The target was a cyclophilin-like domain-containing protein from Bacillota.

Target sequence: MKYYINDTLVPVIWEDNASTRSLMEDVSEGDMVISMSRYGGNEQVGSLRKQYRSNDKQMTTHNGDIVLYNSNNLVVFYGSNSWAYTKLGKIDLPEQEVTDLLSNEDVIITIKK

Starting nanobody (VHH), numbered sequentially along the chain: QVQLQESGGGLVQAGGSLRLSCAASGSILSTKDMGWYRQAPGKEREFVAGIARGGITIYADSVKGRFTISRDNAKNTVYLQMNSLKPEDTAVYYCAVAEDSWSLPSLEKPDAYDYWGQGTQVTVSS

This is the structural model for those sequences.
């Protein structure tokens, strides 16, 4: 799956779990475009079109972590929080570059096959 | 001074519906995080639903698919639509507002909220 922050393709290391497989199925039928909002100075959050199967596990997030929260919210971090999330993947870029892409404005995430 | 007033509680048969309202004065709710909490006798206050600024909604597992939180910015009011009510939903329901946002999960933490309403009783008979 290709992951765009606005118009920038970024490398992502995806997890292989029930959630990411379901996401891949939906993306195979059409691009997923999510309007995100900065929240709390640590994360971008956006609603998904449906509830996805989740398996939440306690974790501490870091810049670039991509998670599912409350089964229907896509969250990507440029900071840290400790909570039970379903991990979807991680942006494979240096932490400062992740912060630069995510902290300056509300972004649009596009996920393509 | 921020004041929150819940309304819409009452007695309803299991399987029925109620709509709770939380009207605010002294604060503009569209710029804040809001939560609904409930407390049954002898239990701790528990998270029910939250609405973040920007419109993101979150729900406790026990109410997903049955309850819907929404906001009417023109009326400065947050609603909780409760469908398919069960006796286990019997509680005093409180709305709360947080002046600051830290993380999306903070809506599930009572200590993140600065102002609380006085509560409205919901009783679901079997």
């Amino acid at each position: 799956m290709k992951y765009y922050i606005n118009d920038t393709l970024v490398p992502v290391i995806w997890e292989d779990n029930a959630s990411t497989r379901s996401l891949m199925e939906d993306v195979s039928e059409g691009d997923m475009v999510i309007s995100m909002s900065r929240y709390g100075g640590n994360e971008q959050v956006g609603s998904l079109r449906k509830q996805y199967r989740s398996n939440d596990k306690q974790m501490t997030t870091h810049n670039g972590d991509i998670v599912l929260y409350n089964s229907n919210n896509l969250v990507v971090f440029y900071g840290s929080n400790s909570w039970a999330y379903t991990k979807l993947g991680k942006i494979d870029l240096p932490e400062q570059e992740v912060t630069d892409l995510l902290s300056n404005e509300d972004v649009i995430i596009t996920i393509k096959k | 001074q921020v004041q929150l007033q819940e309304s819409g509680g009452g007695l309803v048969q299991a399987g029925g519906s109620l709509r709770l309202s939380c009207a605010a004065s002294g604060s503009i709710l569209s710029t804040k995080d809001m939560g609904w909490y409930r407390q049954a006798p002898g239990k701790e206050r528990e998270f029910v639903a939250g609405i973040a600024r920007g419109g993101i909604t979150i729900y406790a597992d026990s109410v997903k698919g049955r309850f819907t939180i929404s906001r009417d910015n023109a009326k400065n009011t947050v609603y909780l639509q409760m469908n398919s009510l069960k006796p286990e939903d019997t509680a005093v329901y409180y709305c709360a507002v947080a002046e600051d946002s830290w993380s999306l999960p903070s809506l599930e933490k009572p200590d993140a909220y600065d102002y609380w309403g006085q509560g409205t009783q919901v009783t679901v008979s079997s």

All structures and binding outcomes described here were computational predictions, and none was measured experimentally.

## Candidate 1: D33E/I56L/L107E

The first candidate combined D33E/I56L/L107E and was predicted to bind far more weakly than its parent, the starting nanobody. In the parent, Asp33 of CDR1 hydrogen-bonded to and lay against target Tyr39, Ile56 of CDR2 covered the target strand at Val45, Gly46 and Ser47, and Leu107 of CDR3 only grazed Tyr39. The candidate could not be placed reliably on the target. Even conservative substitutions alter reach or branching, but the loss could not be assigned to any one change.

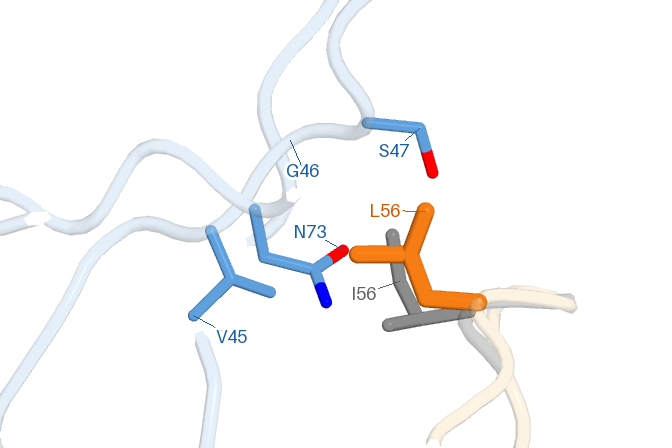
I56L laid onto the parent's pose near target Val45, Gly46 and Ser47, with the old side chain gray, the new one orange and target residues blue. Only one of the repeated predictions is pictured each time, with dashes for its possible hydrogen bonds; a bond that most other predictions lack is treated as absent in the text.

## Candidate 2: A52I/I58K/K109L

With A52I/I58K/K109L, the modelled interface deteriorated. The parent's Ala52 had rested on target Tyr39, its Ile58 on target Tyr69 and Asn70, and its Lys109 on target Trp83. Added bulk at 52, a charge at 58 or a shorter side chain at 109 might each have disturbed a contact with an aromatic residue, but no dependable pose emerged to distinguish these possibilities.

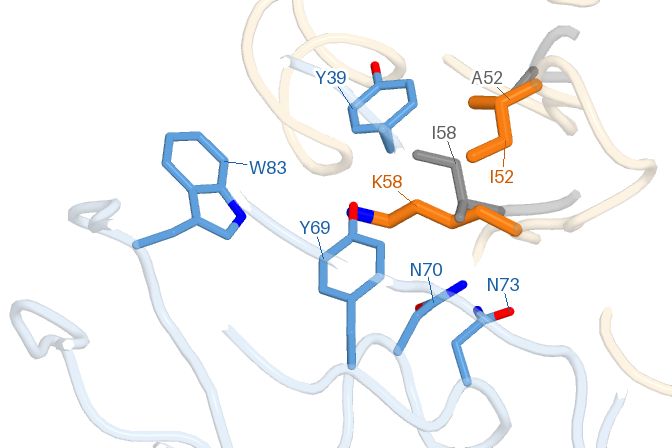
I58K and A52I with target Tyr39, Tyr69 and Asn70.

## Candidate 3: I56N/T57K/K109L

The substitutions I56N/T57K/K109L were predicted to weaken binding greatly. Binder Thr57 had only skimmed target Asn70, Asn72 and Asn73, whereas Ile56 and Lys109 had fitted against the target's Val45 strand and Trp83, respectively. Polar asparagine plausibly replaced isoleucine's hydrophobic surface poorly, although the new pose was uncertain and the other substitutions could have contributed.

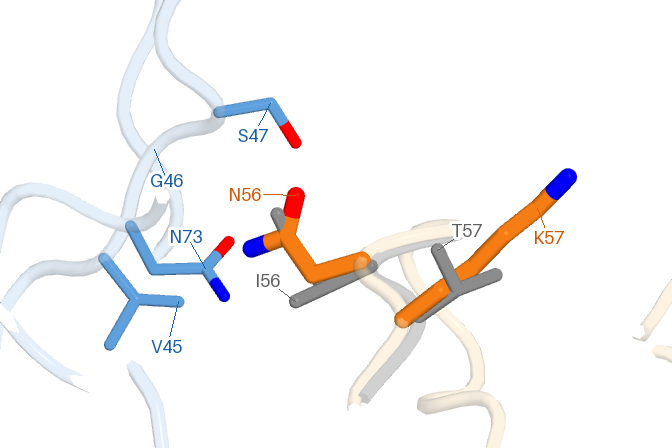
I56N and T57K laid onto the parent's pose near target Val45, Gly46, Ser47 and Asn73.

## Candidate 4: K109N

On its own, K109N was predicted to weaken binding. Lysine can lay its long hydrocarbon stem along an indole ring and place its charge near the ring face. The shorter, neutral asparagine probably could not engage target Trp83 in this way, though there was no reliable pose to confirm it.

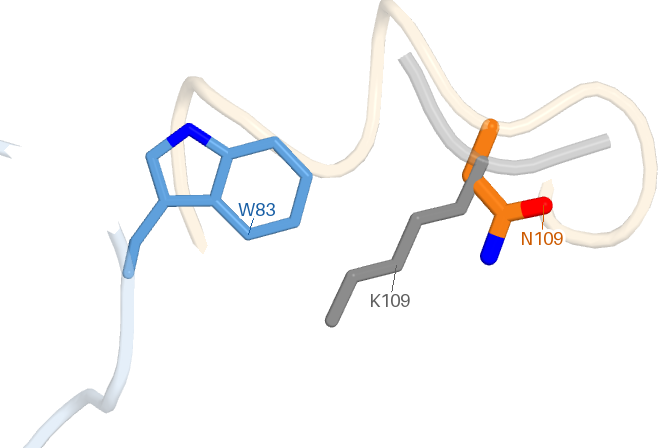
K109N beside target Trp83.

## Candidate 5: D33M/L104N/P105L

Under D33M/L104N/P105L, the modelled interface deteriorated sharply. Binder Leu104 had nestled among target Tyr39, Val45, Tyr69 and Asn73, and binder Pro105 against target Tyr69, Trp83 and Tyr85. The candidate had no well-defined position on the target. Putting an amide in leucine's largely hydrophobic site and removing the hydrogen-bonding carboxylate of Asp33 were both plausible costs, but neither was isolated.

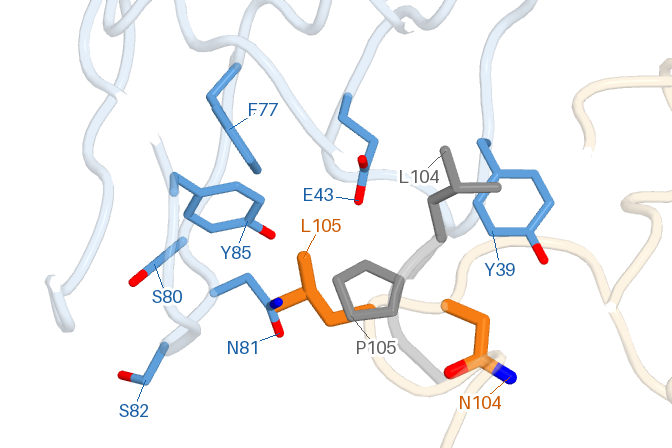
L104N and P105L laid onto the parent's pose near target Tyr39, Glu43, Asn81 and Tyr85.

## Candidate 6: P105S

On its own, P105S was predicted to strengthen binding greatly. Serine kept proline's contacts with target Tyr69 and Trp83, gave up Tyr85 and added a hydrogen bond to Asn81. Nearby, binder Ser103 gained hydrogen bonds to target Glu43 and Asn81. Proline restricts the backbone and cannot donate a hydrogen bond, so its replacement may have let CDR3 settle against these polar partners. This candidate became the parent.

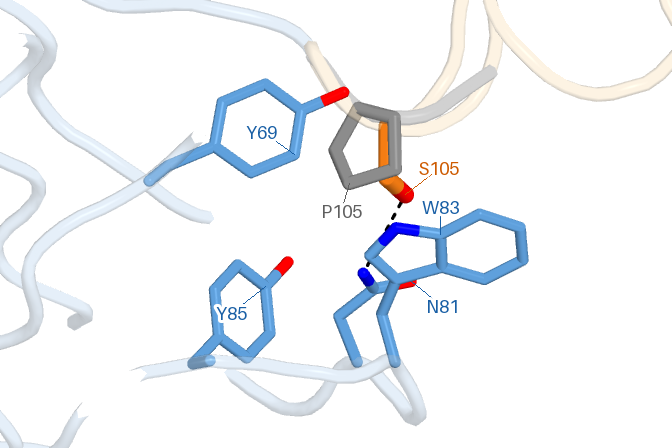
P105S with target Tyr69, Asn81, Trp83 and Tyr85.

## Candidate 7: I58V

I58V left predicted binding essentially unchanged. Valine, one carbon smaller but likewise branched and hydrophobic, lay against target Tyr69 and Asn70 just as isoleucine had. The extra carbon appeared dispensable, and the parent was retained.

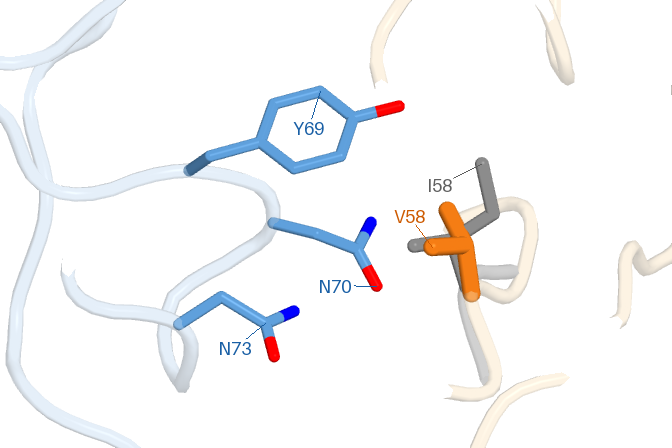
I58V with target Tyr69, Asn70 and Asn73.

## Candidate 8: I58V/S101L/W102K

With I58V/S101L/W102K, the modelled interface improved. Binder Val58 preserved the contacts with target Tyr69 and Asn70, and Leu101 took over serine's place against target Tyr39. Binder position 102 remained peripheral, although lysine now approached target Glu43. Elsewhere, binder Asp33 regained packing against Tyr39, and Thr57 formed a backbone hydrogen bond to target Asn73.

Because I58V alone had been neutral, the gain probably involved the CDR3 substitutions. Leucine offered the tyrosine ring more nonpolar surface, and lysine offered a charge complementary to Glu43, but their effects were not separated. All three substitutions were carried forward.

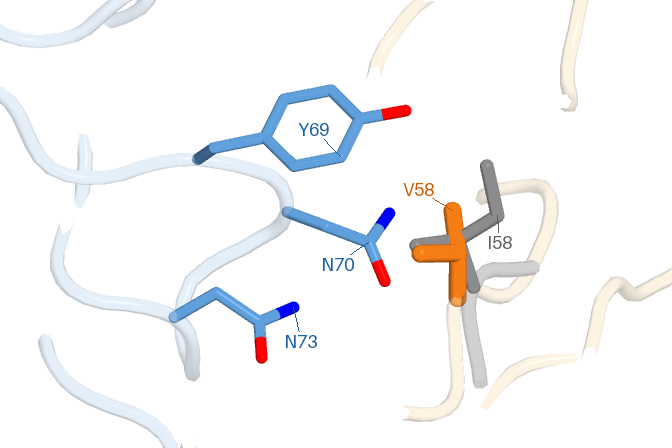
The I58V substitution of this candidate, near target Tyr69, Asn70 and Asn73.

## Candidate 9: V58T

V58T was predicted to weaken binding. Threonine resembles valine in shape but has a hydroxyl in place of a methyl group. It formed a hydrogen bond to target Asn70 while losing the packing against Tyr69 and Asn70. The bonds from binder Thr57 to target Asn73 and from binder Lys64 to the Asn70 backbone also disappeared. The new polar contact apparently did not repay these losses.

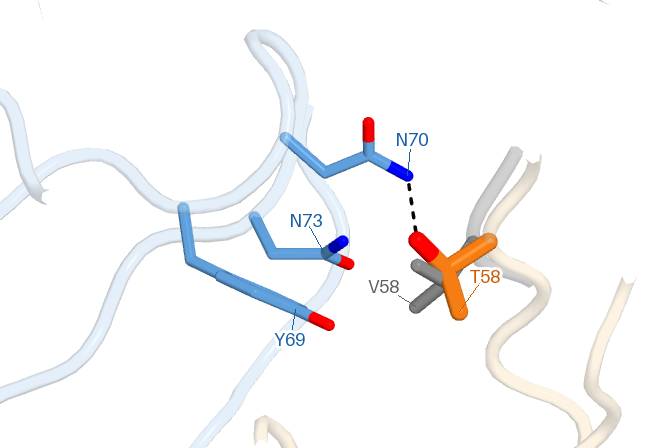
V58T with target Tyr69, Asn70 and Asn73.

## Candidate 10: A52W

The modelled interface deteriorated severely after A52W. Tryptophan kept alanine's contact with target Tyr39 and reached Ser37, while binder Glu108 gained packing against target Tyr69. However, the backbone bond from binder Thr57 to target Asn73 was lost. The large ring may have pushed CDR2 out of position, so that added contact came with a poorer fit.

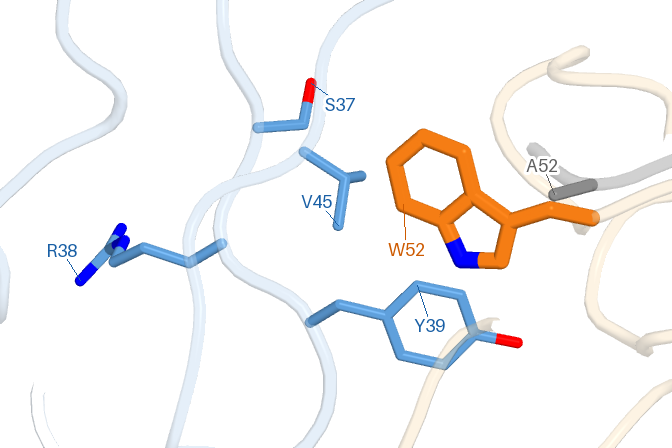
A52W with target Ser37, Arg38, Tyr39 and Val45.

## Candidate 11: V58Q

V58Q was predicted to weaken binding greatly. Locally, glutamine retained valine's packing against target Tyr69 and Asn70 and added a hydrogen bond to Asn70, as did binder Glu108. Yet binder Thr57 lost its backbone bond to target Asn73, and binder Tyr59 and Lys64 lost their bonds to Asn70. The longer polar side chain seemed to gain its own partner at the expense of the surrounding network.

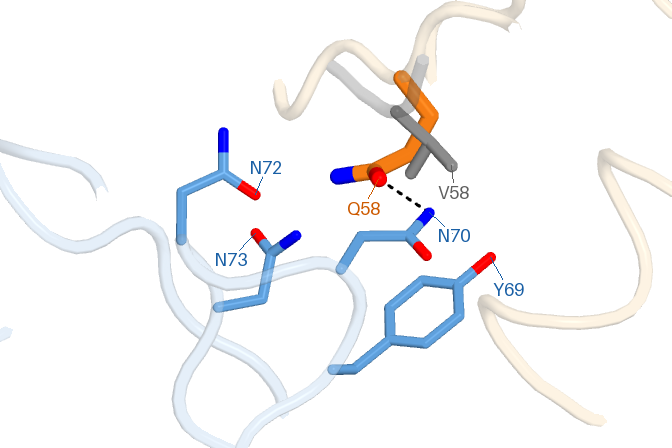
V58Q with target Tyr69, Asn70, Asn72 and Asn73.

## Candidate 12: T57D

T57D was predicted to strengthen binding. Aspartate preserved the backbone hydrogen bond to target Asn73 and engaged target Asn72 through both backbone and side chain. Binder Ile56 also gained contact with target Ser47, although binder Lys64 lost its bond to the Asn70 backbone. A short carboxylate is a good acceptor for an asparagine amide, and it probably helped to anchor this edge of CDR2. The candidate became the parent.

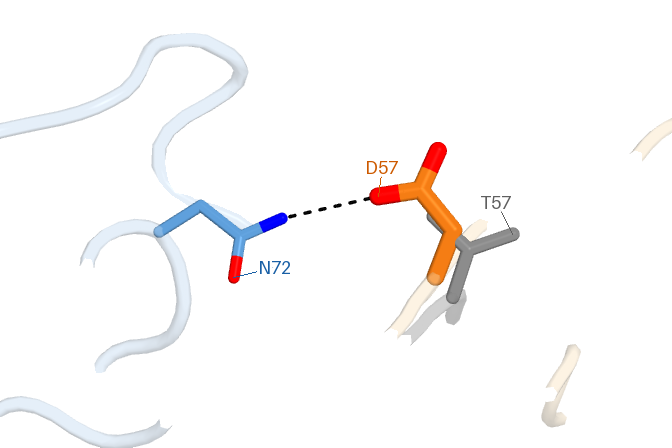
T57D beside target Asn72.

## Candidate 13: A52I

With A52I, the modelled interface deteriorated sharply. Alanine had only brushed target Tyr39 in this parent, whereas isoleucine pressed against it. Binder Lys64 recovered its bond to target Asn70, but Ile56 lost contact with target Ser47, and Asp57 lost its backbone bond to target Asn72. As with tryptophan, bulk at position 52 appeared to unseat neighboring CDR2 residues.

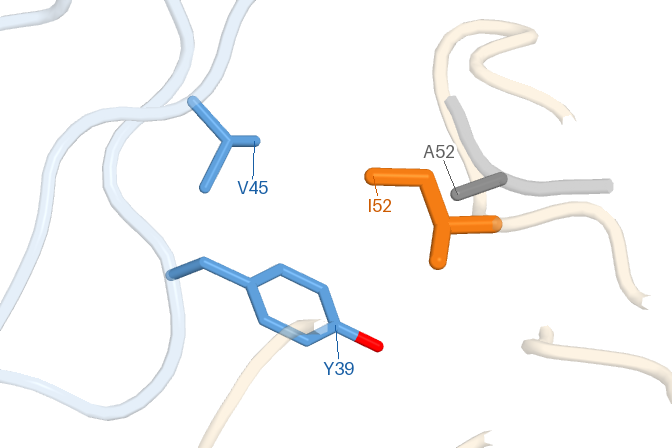
A52I with target Tyr39 and Val45.

## Candidate 14: R53G/I56E/S105G

Together, R53G/I56E/S105G were predicted to weaken binding severely. Binder Arg53 had lain against target Ser37 and Tyr39, hydrogen-bonding to the latter, and binder Ser105 had bonded to target Asn81. The glycines removed both side chains, while glutamate put a charge where Ile56 had covered the target's Val45 strand. Any of these could have been costly, and the resulting pose was too uncertain to interpret.

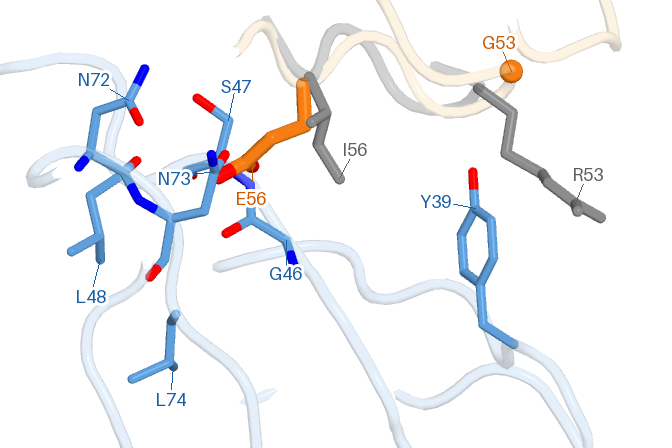
I56E and R53G laid onto the parent's pose near target Tyr39, Gly46, Ser47 and Asn73.

## Candidate 15: R53Y/Y59L/E108R

A large deterioration of the modelled interface followed R53Y/Y59L/E108R. In the parent, Arg53 bonded to target Tyr39, the Tyr59 backbone bonded to target Asn70, and Glu108 bonded to target Tyr69 while leaning on Trp83. Arginine at 108 reversed the charge and removed an acceptor for the tyrosine hydroxyl. That was one possible cause, but with three simultaneous changes and no trustworthy pose, it remained a conjecture.

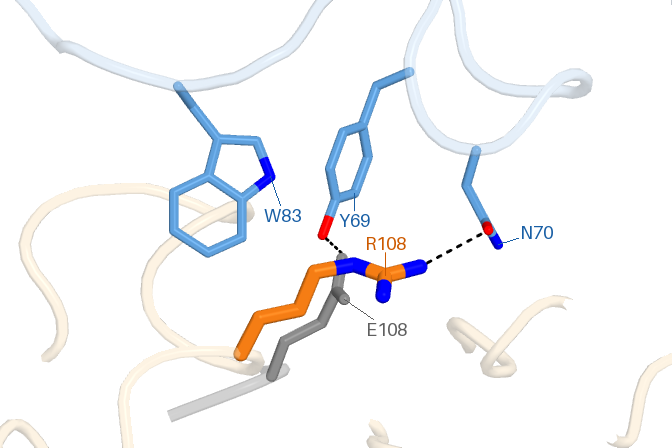
E108R with target Tyr69, Asn70 and Trp83.

## Candidate 16: V58Q/L101W/S103H

The combination V58Q/L101W/S103H was predicted to weaken binding greatly. The new side chains all found partners: Gln58 hydrogen-bonded to target Asn70 and Asn72, Trp101 stayed on target Tyr39, and His103 kept serine's bond to target Glu43 while exchanging the Asn81 bond for one to the Ser80 backbone. Meanwhile, binder Asp57 and Tyr59 lost their backbone bonds to target Asn72 and Asn70, respectively, and Ile56 left target Ser47. This resembled the disruption from V58Q alone, which may have accounted for much of the decline.

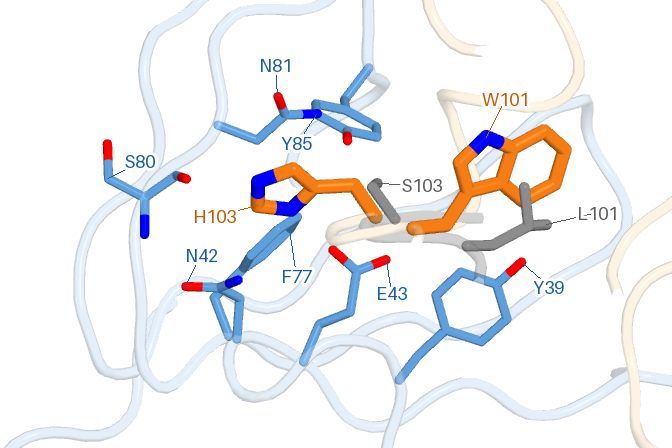
S103H and L101W with target Tyr39, Glu43, Ser80 and Asn81.

## The resulting design and the target's preferences

The best design was candidate 12, which carried T57D/I58V/S101L/W102K/P105S. Its interface was modelled with confidence, and it was predicted to bind far more strongly than the starting nanobody.

Final sequence: QVQLQESGGGLVQAGGSLRLSCAASGSILSTKDMGWYRQAPGKEREFVAGIARGGIDVYADSVKGRFTISRDNAKNTVYLQMNSLKPEDTAVYYCAVAEDLKSLSSLEKPDAYDYWGQGTQVTVSS

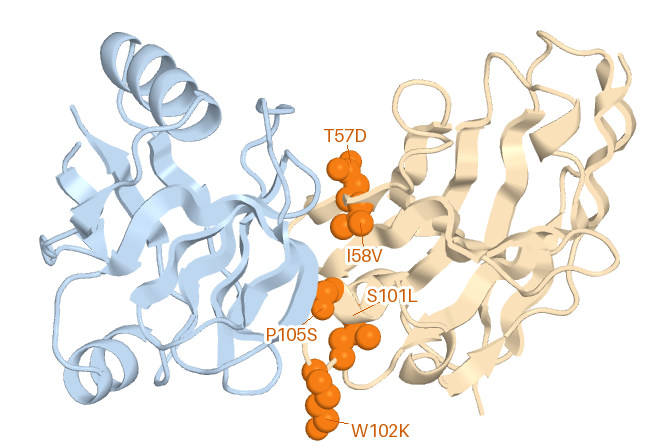
The final complex, with the target pale blue, the binder pale orange and side chains that differ from the start shown as orange spheres.

In CDR3, the predictions favored a small polar residue at 105. Serine there gave the largest gain, bonding to target Asn81 while binder Ser103 engaged Glu43 and Asn81. Binder Leu104 supplied hydrophobic contact with target Val45 and Tyr69, Glu108 bonded to Tyr69, and the long Lys109 was preferred to asparagine against target Trp83. Binder Asp33, Arg53 and Leu101 surrounded target Tyr39. The preferences at 33, 53, 56, 101 to 104 and 108 were less certain, because these positions changed only in combinations.

In CDR2, the predictions favored a small residue at 52, isoleucine at 56 over the target's Val45 strand, aspartate at 57 facing target Asn72, and valine or isoleucine at 58 against target Tyr69 and Asn70. They disfavored bulk at 52 and polar side chains at 58, where new local contacts came at the cost of the binder's backbone hydrogen bonds to target Asn70, Asn72 or Asn73.